A binder for this site must reconcile two kinds of chemistry: nonpolar side chains that favor burial, and charged groups and exposed backbone that need partners once water is displaced. The target, an ABM domain-containing protein from Cuniculiplasma, presents both across helices, strands and a long loop.

Target sequence: MIVVENRIRVSKDFRNEFEERFKNRQSNLKKFNGFVRNYILKPTGTDDEYVVMTLWESRKDFDSWTDSADFKESHSMPMPQGSILDRPVLKIHEVIQEI

The starting design, an 89-residue minibinder: GEVVYENYIILKLEGEDFKIFVVFKIVIEKDGDEYKAYIYFEILKGDADYEIDEEDLENVDFEAPAEYTDDDFEDLLEDAEYNAYAFFV

In silico complex, binder last:
């Protein structure tokens, strides 16, 4: 099982528009083999960092999704202009324990 | 308008058995007192030893671009670049 994290700093003025992007993310992902769960993490303090966290049974399952027409179509819409404060960070980790 | 900027951003995602390259082409035109950025992208796939080269970039069949508009060139370019880097979000 892997965790894919996209860390993105979003201007406070664009939080609602950014969050709206994900309203259908889980229903769209459920049709892909190996999808486990998606979390959209909102900053709670003075930080601006969101984390888009997706769990897949395998790296191969994640790569099959990124290789799909559905992935391309869902990512063809740009972020709102001015919404992104710096370069996003993508991290991938293996889950070694789940309780 | 007049093309005043053109460049590529390439994102690479490596699996065990394959590679995915997301190729962005950013074109900025001057249109009177403002600039327009056209942000094209396409996904190129290959096996684990695939490497993208200049010929591959020249032959990419891009679809319709996303468009940004601003009267400030540097702000427009920064927004276009950050949009490209946020692709996997």
């Amino acid at each position: 099982m892997i965790v894919v994290e996209n860390r993105i700093r979003v201007s406070k003025d664009f939080r609602n528009e950014f969050e709206e992007r994900f309203k259908n993310r889980q229903s769209n992902l459920k049709k892909f083999n190996g999808f486990v769960r998606n979390y959209i993490l909102k900053p709670t303090g003075t930080d601006d960092e969101y984390v888009v966290m997706t769990l897949w049974e395998s790296r191969k399952d994640f790569d099959s999704w990124t290789d799909s027409a559905d992935f391309k179509e869902s990512h063809s819409m740009p972020m709102p202009q001015g919404s992104i404060l710096d370069r996003p960070v993508l991290k991938i980790h293996e889950v070694i324990q789940e309780i | 308008g007049e093309v005043v900027y053109e460049n590529y951003i390439i994102l690479k995602l490596e699996g065990e058995d394959f590679k995915i390259f997301v190729v962005f082409k950013i074109v900025i035109e001057k249109d009177g007192d403002e600039y327009k950025a056209y942000i094209y992208f396409e996904i190129l796939k290959g096996d684990a030893d695939y490497e993208i080269d200049e010929e591959d970039l020249e032959n990419v069949d891009f679809e319709a671009p996303a468009e940004y508009t601003d009267d400030d060139f540097e702000d427009l370019l920064e927004d276009a670049e950050y949009n490209a880097y946020a692709f996997f979000v």

All structures and binding effects described here come from computational prediction, not from laboratory experiments. Each trial edits the current lead, initially the starting design, and edited positions always belong to the binder.

## Trial 1: E42W/D70E/D79E

Binder E42, on strand 3, forms a salt bridge with target K72, while binder D70 and D79 both meet target Q81. The variant is predicted to bind less avidly than the current lead. It cannot be placed reliably on the target. Tryptophan cannot supply the lost charge, and the longer glutamates may fit poorly.

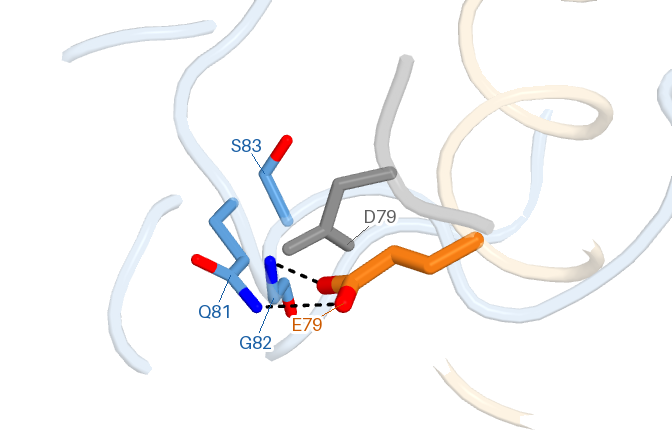
Binder edit D79E beside target Q81, G82 and S83, with the old side chain gray, the new one orange and target residues blue. The close-ups each come from a single predicted structure, whose polar contacts are dashed; the text follows the consensus of the predictions, so the two can differ.

## Trial 2: E42L/A66F/F88Y

Besides the partner of target K72, these edits change A66, which rests against target P78, and F88, which contacts target F71 and L90 from the binder's tail. According to the prediction, the variant binds far worse than the current lead. Its placement is uncertain, but crowding by larger side chains could compound the lost salt bridge.

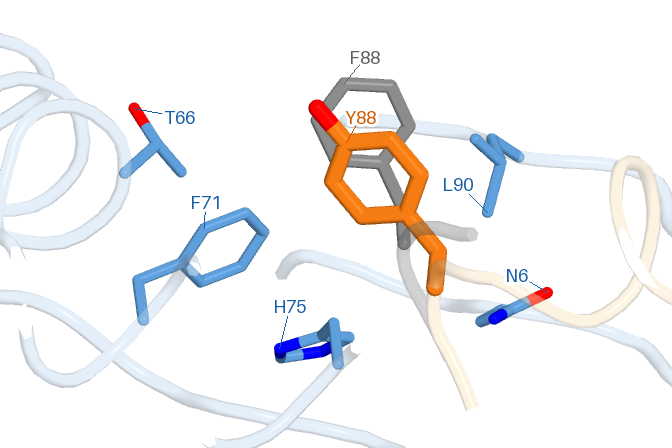
Binder edit F88Y among target N6, T66, F71, H75 and L90.

## Trial 3: F41L/E42I/F87K

Binder F41 and E42 both meet target K72, and F87, on binder helix 2, lies against target F71 and H75. The computed verdict is strongly detrimental. No dependable complex emerges. Removing aromatic rings while adding net positive charge near a target lysine is a plausible cause.

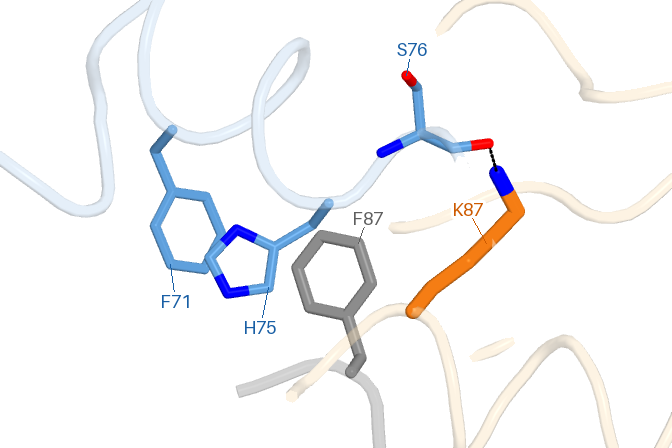
Binder edit F87K near target F71, H75 and S76.

## Trial 4: E42V/Y68I/Y85F

Binder E42 pairs with target K72, binder Y68 hydrogen-bonds to the backbone of target M79, and binder Y85 leans on target R87. The predicted bottom line is much poorer binding. The geometry is unresolved, although valine and isoleucine clearly lack the polar groups that their predecessors use.

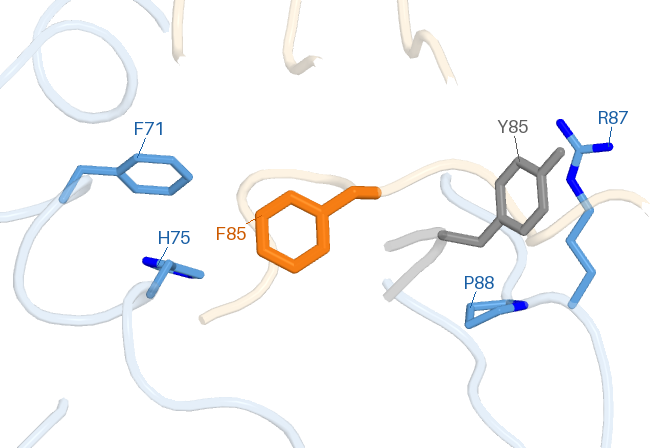
Binder edit Y85F near target F71, H75, R87 and P88, with the variant superimposed on the earlier design's pose.

## Trial 5: E42T/Y82F/F88L

The bridge-forming E42 changes along with Y82, which covers target loop residues I84 to R87, and F88, the neighbor of target F71 and L90. The modelled outcome, relative to the current lead, is a loss. Without a trustworthy structure, the missing charge is only one candidate explanation.

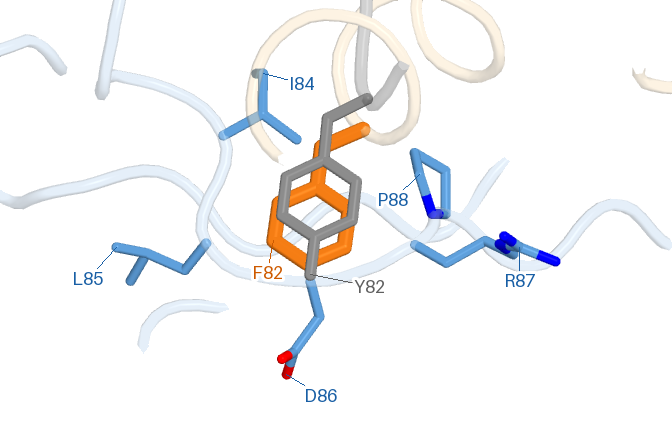
Binder edit Y82F against target I84, L85, D86, R87 and P88.

## Trial 6: F41E/E63R/Y68T

Binder F41 touches target K72 and S76. On binder strand 4, E63 pairs with the same lysine and Y68 engages target P78, M79 and Q81. Following these edits, the binder is expected to bind much more weakly. Its position is undetermined, but arginine may repel the lysine, and threonine is probably too short to replace tyrosine.

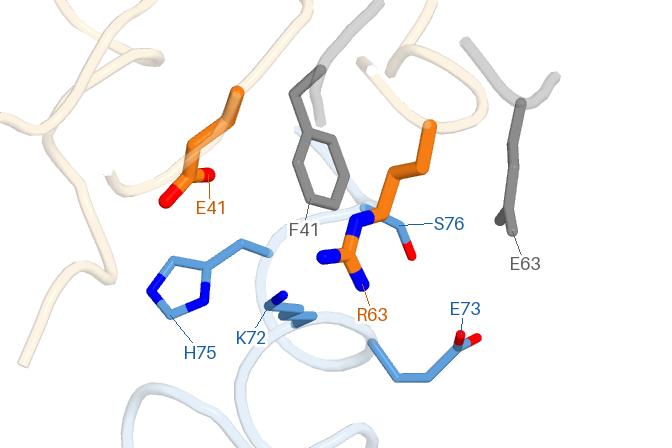
Binder edits E63R/F41E near target K72, E73, H75 and S76.

## Trial 7: E42S/D79L/F87H

The outgoing residues contact, respectively, target K72, target Q81, and the rings of target F71 and H75. This variant is expected to bind less avidly than the current lead. No clear binding mode is found. Every trial so far removes an acidic partner of target K72, which suggests a shared cause without isolating it.

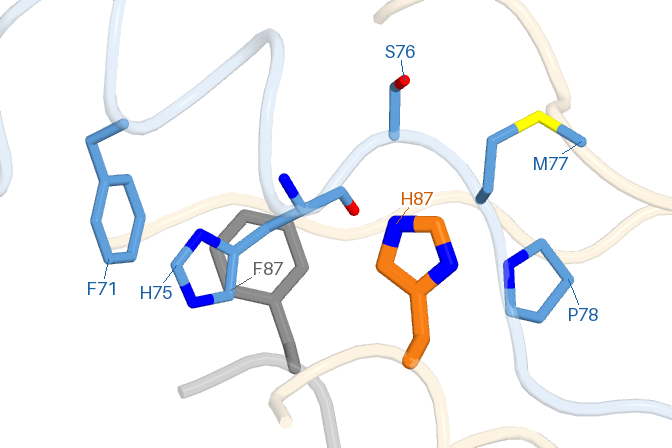
Binder edit F87H beside target F71, H75, S76, M77 and P78.

## Trial 8: E14D/F87I/F88W

Binder E14, on strand 1, makes a backbone hydrogen bond with target R59, while binder F87 and F88 both touch target F71. The prediction has this variant binding far worse than the current lead. Its contacts cannot be assigned. The lysine's partners remain, so a shape mismatch at the binder's C-terminal end is a reasonable suspicion.

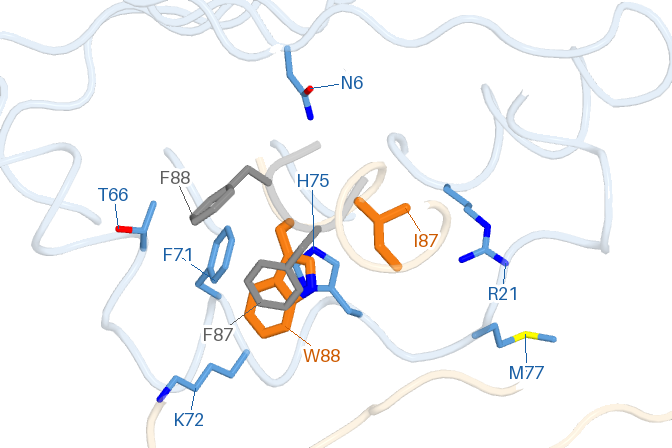
Binder edits F87I/F88W among target N6, R21, T66, F71 and H75.

## Trial 9: K45R/P65Y/Y82F

Binder K45, on strand 3, forms a salt bridge with target D67. Binder P65, on strand 4, has no lasting contact, and binder Y82 lies across target I84 to R87. The computed verdict is strongly beneficial, and the variant becomes the current lead.

The new Y65 settles against target S76 and P78, while R45 and F82 keep their predecessors' contacts. Binder L13 gains target T66, and binder I43 leaves target F71. Aromatic rings pack well against proline, so the added surface at position 65 is an attractive explanation, though the edits are not tested separately.

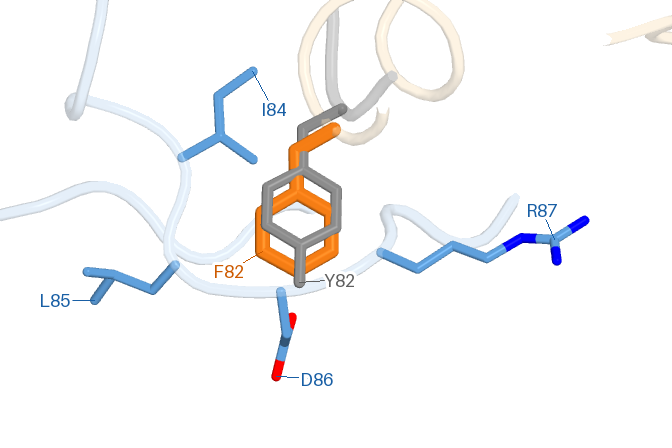
Binder edit Y82F against target I84, L85, D86 and R87.

## Trial 10: F82W/F87L/F88Y

Binder F82 covers the target loop, F87 meets target F71 and H75, and F88 meets target N6, F71 and L90. The bottom line is poorer predicted binding.

W82 keeps the loop contacts, but the binder's tail shifts. Its L87 takes over the backbone hydrogen bond to target N6, and its Y88 moves among target I8, F18, R21 and F22. This rearrangement may seat the tail less well.

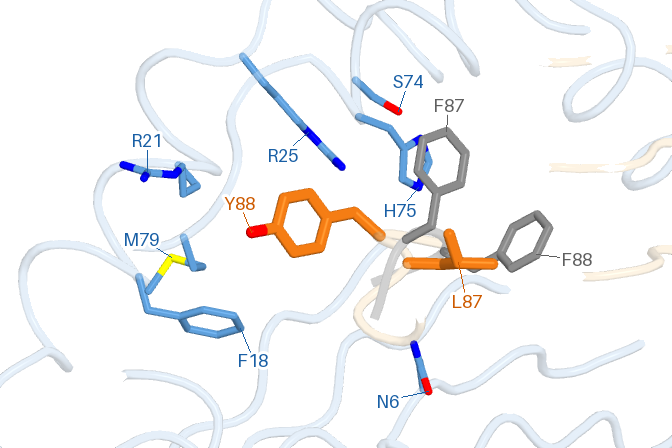
Binder edits F87L/F88Y near target N6, F18, R21, R25 and H75, with the old binder superimposed on the new pose.

## Trial 11: F18R/L76T/F88L

Binder F18, on strand 2, lies against target D63 and D67. Binder L76 only grazes target Q81, and binder F88 contacts target F71 and L90. Compared with the current lead, the modelled outcome is a wash, so the edits are not kept.

R18 forms salt bridges with both aspartates and a hydrogen bond to target T66. T76 makes no persistent contact, and L88 keeps the backbone bond to target N6 but loses the ring's packing. Gains and losses may cancel, or the new ion pairs may merely repay the cost of shedding water.

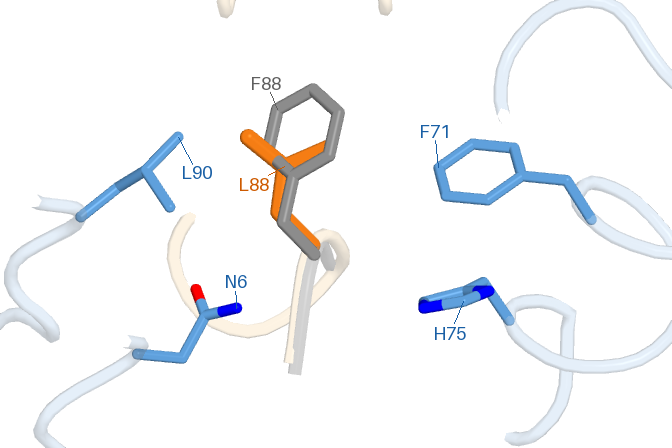
Binder edit F88L among target N6, F71, H75 and L90.

## Trial 12: Y65V/F88L/V89H

Binder Y65 covers target S76 and P78, F88 adjoins target F71 and L90, and the terminal V89 nestles among target N6, I8, F18 and F22. Following these edits, predicted binding is much weaker. The complex is poorly defined. Losing the tyrosine ring could matter, as could forcing a larger, polar histidine into a mostly nonpolar pocket.

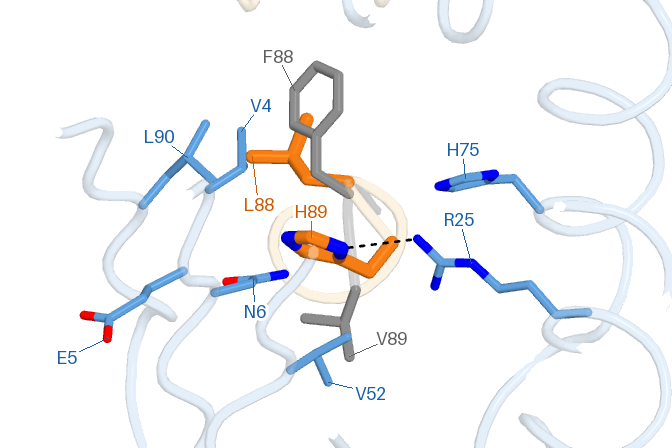
Binder edits F88L/V89H near target N6, R25, V52, H75 and L90.

## Trial 13: N7D/E78I/F88L

Neither N7, on binder strand 1, nor E78, on helix 2, holds a target contact, whereas F88 touches target F71 and L90. The variant is predicted to bind more avidly than the current lead, and replaces it.

L88 makes backbone hydrogen bonds with target N6 and H75, and binder F87 gains one with target R21. Binder Y68 reaches target P80 and binder D79 hydrogen-bonds to target Q81, although some packing against target F62, T66 and D67 disappears. A smaller side chain may let the tail settle, but F88L brings no net gain with its companions in trial 11. Binder D7 and I78 remain out of contact, so contacts do not explain any contribution from them.

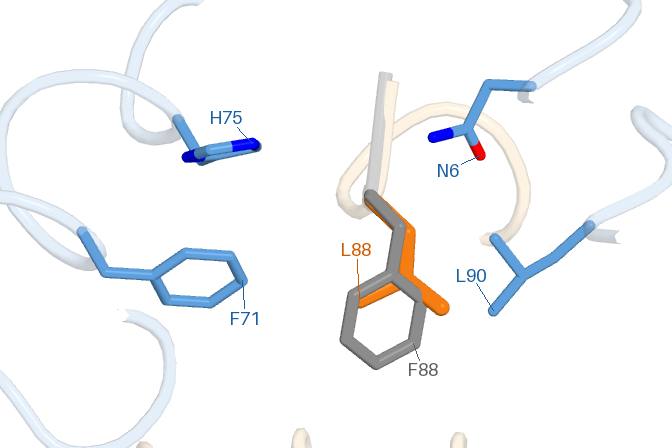
Binder edit F88L beside target N6, F71, H75 and L90.

## Trial 14: L13F/E42A/F87H

Binder L13 touches target T66, E42 pairs with target K72, and F87 engages target R21 and H75. According to the prediction, the variant binds far worse than the current lead.

F13 reaches target F62 and F71, and H87 stays against target H75 but loses the bond to target R21. A42 has no steady partner. The new packing apparently cannot offset losses that include the salt bridge.

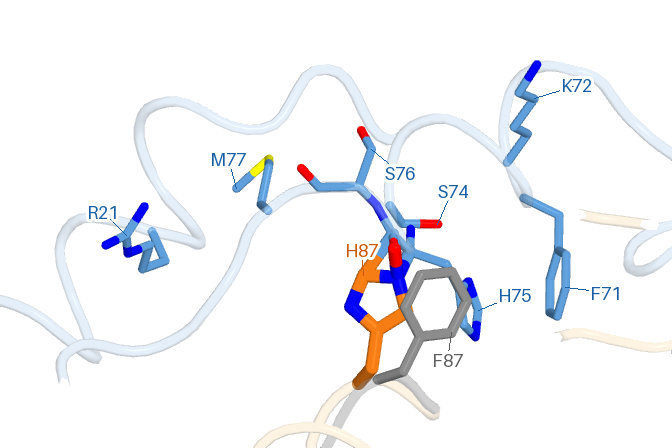
Binder edit F87H among target R21, F71, K72 and H75.

## Trial 15: Y65E/I78E/F82Y

Binder Y65 lies on target S76 and P78, I78 has no regular partner, and F82 spans target I84 to R87. The predicted verdict is strongly detrimental, with no reliable arrangement of the complex. Since I78E and F82Y restore starting residues, replacing the ring at position 65 with a charge is a natural suspect, but the reversions may also contribute.

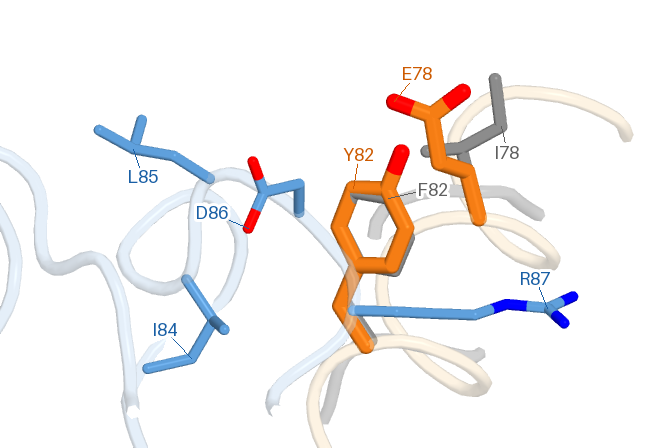
Binder edits I78E/F82Y shown with target I84, L85, D86 and R87.

## Trial 16: R45Q/Y68M/F82Y

Binder R45 pairs with target D67, Y68 holds target M79, P80 and Q81, and F82 sits farther along that target loop. The computed bottom line is much poorer binding.

Q45 only brushes the aspartate and M68 disengages, whereas Y82 keeps the same neighbors. The lost salt bridge and tyrosine contacts therefore seem likelier causes than the added hydroxyl.

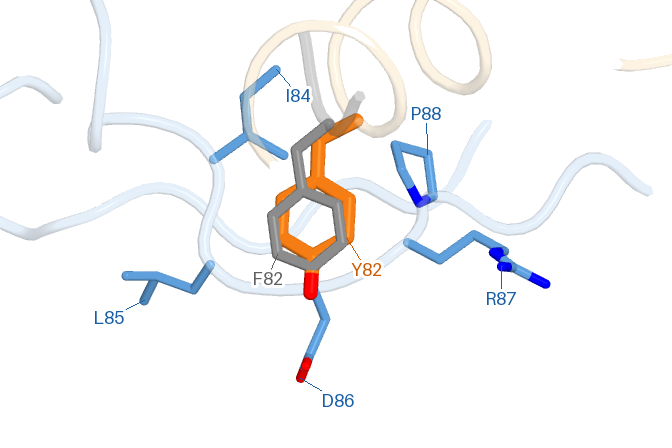
Binder edit F82Y against target I84, L85, D86, R87 and P88.

## Trial 17: I43D/Y65M/D79T

Binder I43 rests against target K72, Y65 covers target S76 and P78, and D79 hydrogen-bonds to target Q81. The expected outcome against the current lead is a large loss. The docking is too uncertain to interpret, though aspartate offers little nonpolar surface and flexible methionine may substitute poorly for a flat ring.

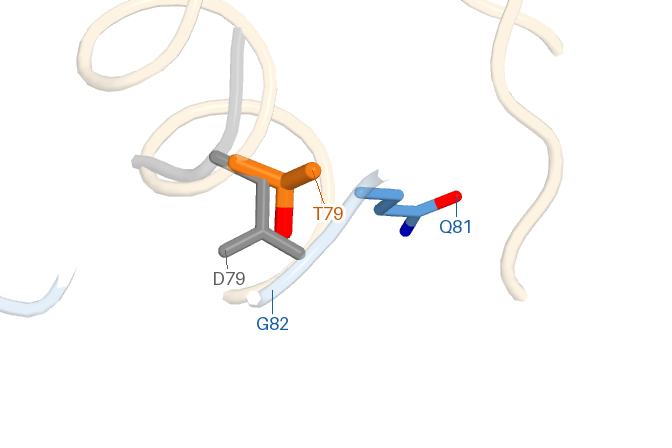
Binder edit D79T near target Q81 and G82, with the variant superimposed on the earlier design's pose.

## Trial 18: L13I/E16R/R45I

Binder L13 contacts target T66, loop residue E16 skims target K60 and D63, and R45 bridges to target D67. Following these edits, the binder is predicted to bind much more weakly.

The replacements make only glancing contacts, and the hydrogen bonds from binder D79 and F87 to target Q81 and R21 vanish. As in trial 16, losing the positive charge at binder position 45 plausibly contributes.

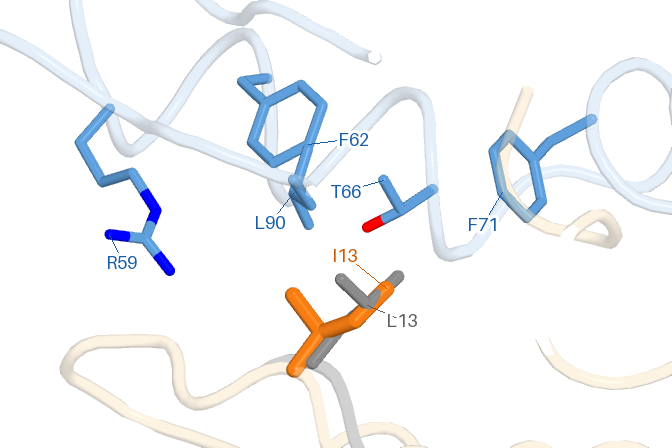
Binder edit L13I among target R59, F62, T66, F71 and L90.

## What the target wants

The best design is that of trial 13, carrying N7D/K45R/P65Y/E78I/Y82F/F88L. It is predicted to bind far better than the start, through a confidently modelled interface.

Final sequence: GEVVYEDYIILKLEGEDFKIFVVFKIVIEKDGDEYKAYIYFEILRGDADYEIDEEDLENVDFEAYAEYTDDDFEDLLIDAEFNAYAFLV

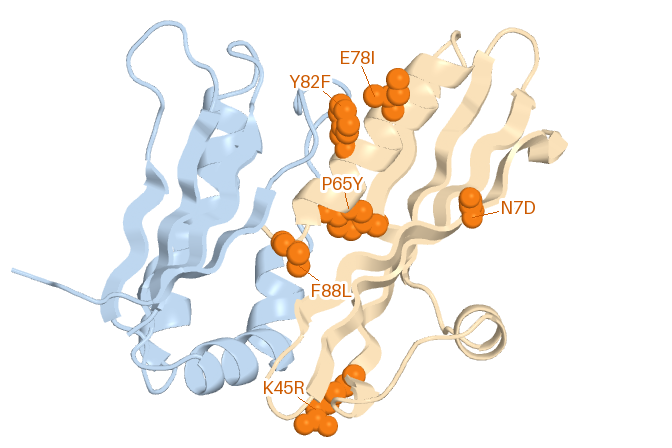
The final complex, with the target pale blue, the binder pale orange and side chains that differ from the start as orange spheres.

Because edits always come in groups, preferences at single positions are inferences. Along the target's helices, the predictions favor complementary charge: glutamates at binder positions 42 and 63 for target K72, with nonpolar support from positions 41 and 43, and a basic residue at 45 for target D67. Along the target loop they favor aromatic rings: binder Y65 over target P78, binder Y68 bonded to the backbone of target M79, and binder F82 across target I84 to R87. At the binder's C-terminus they favor F87 against target H75, leucine at 88 with its backbone hydrogen bonds, and a small nonpolar residue at 89.

The predictions disfavor combinations that remove those salt bridges, strip the rings from binder positions 65 or 68, replace F87, or enlarge the tail's side chains. Additional contacts alone, even salt bridges, do not guarantee better predicted binding.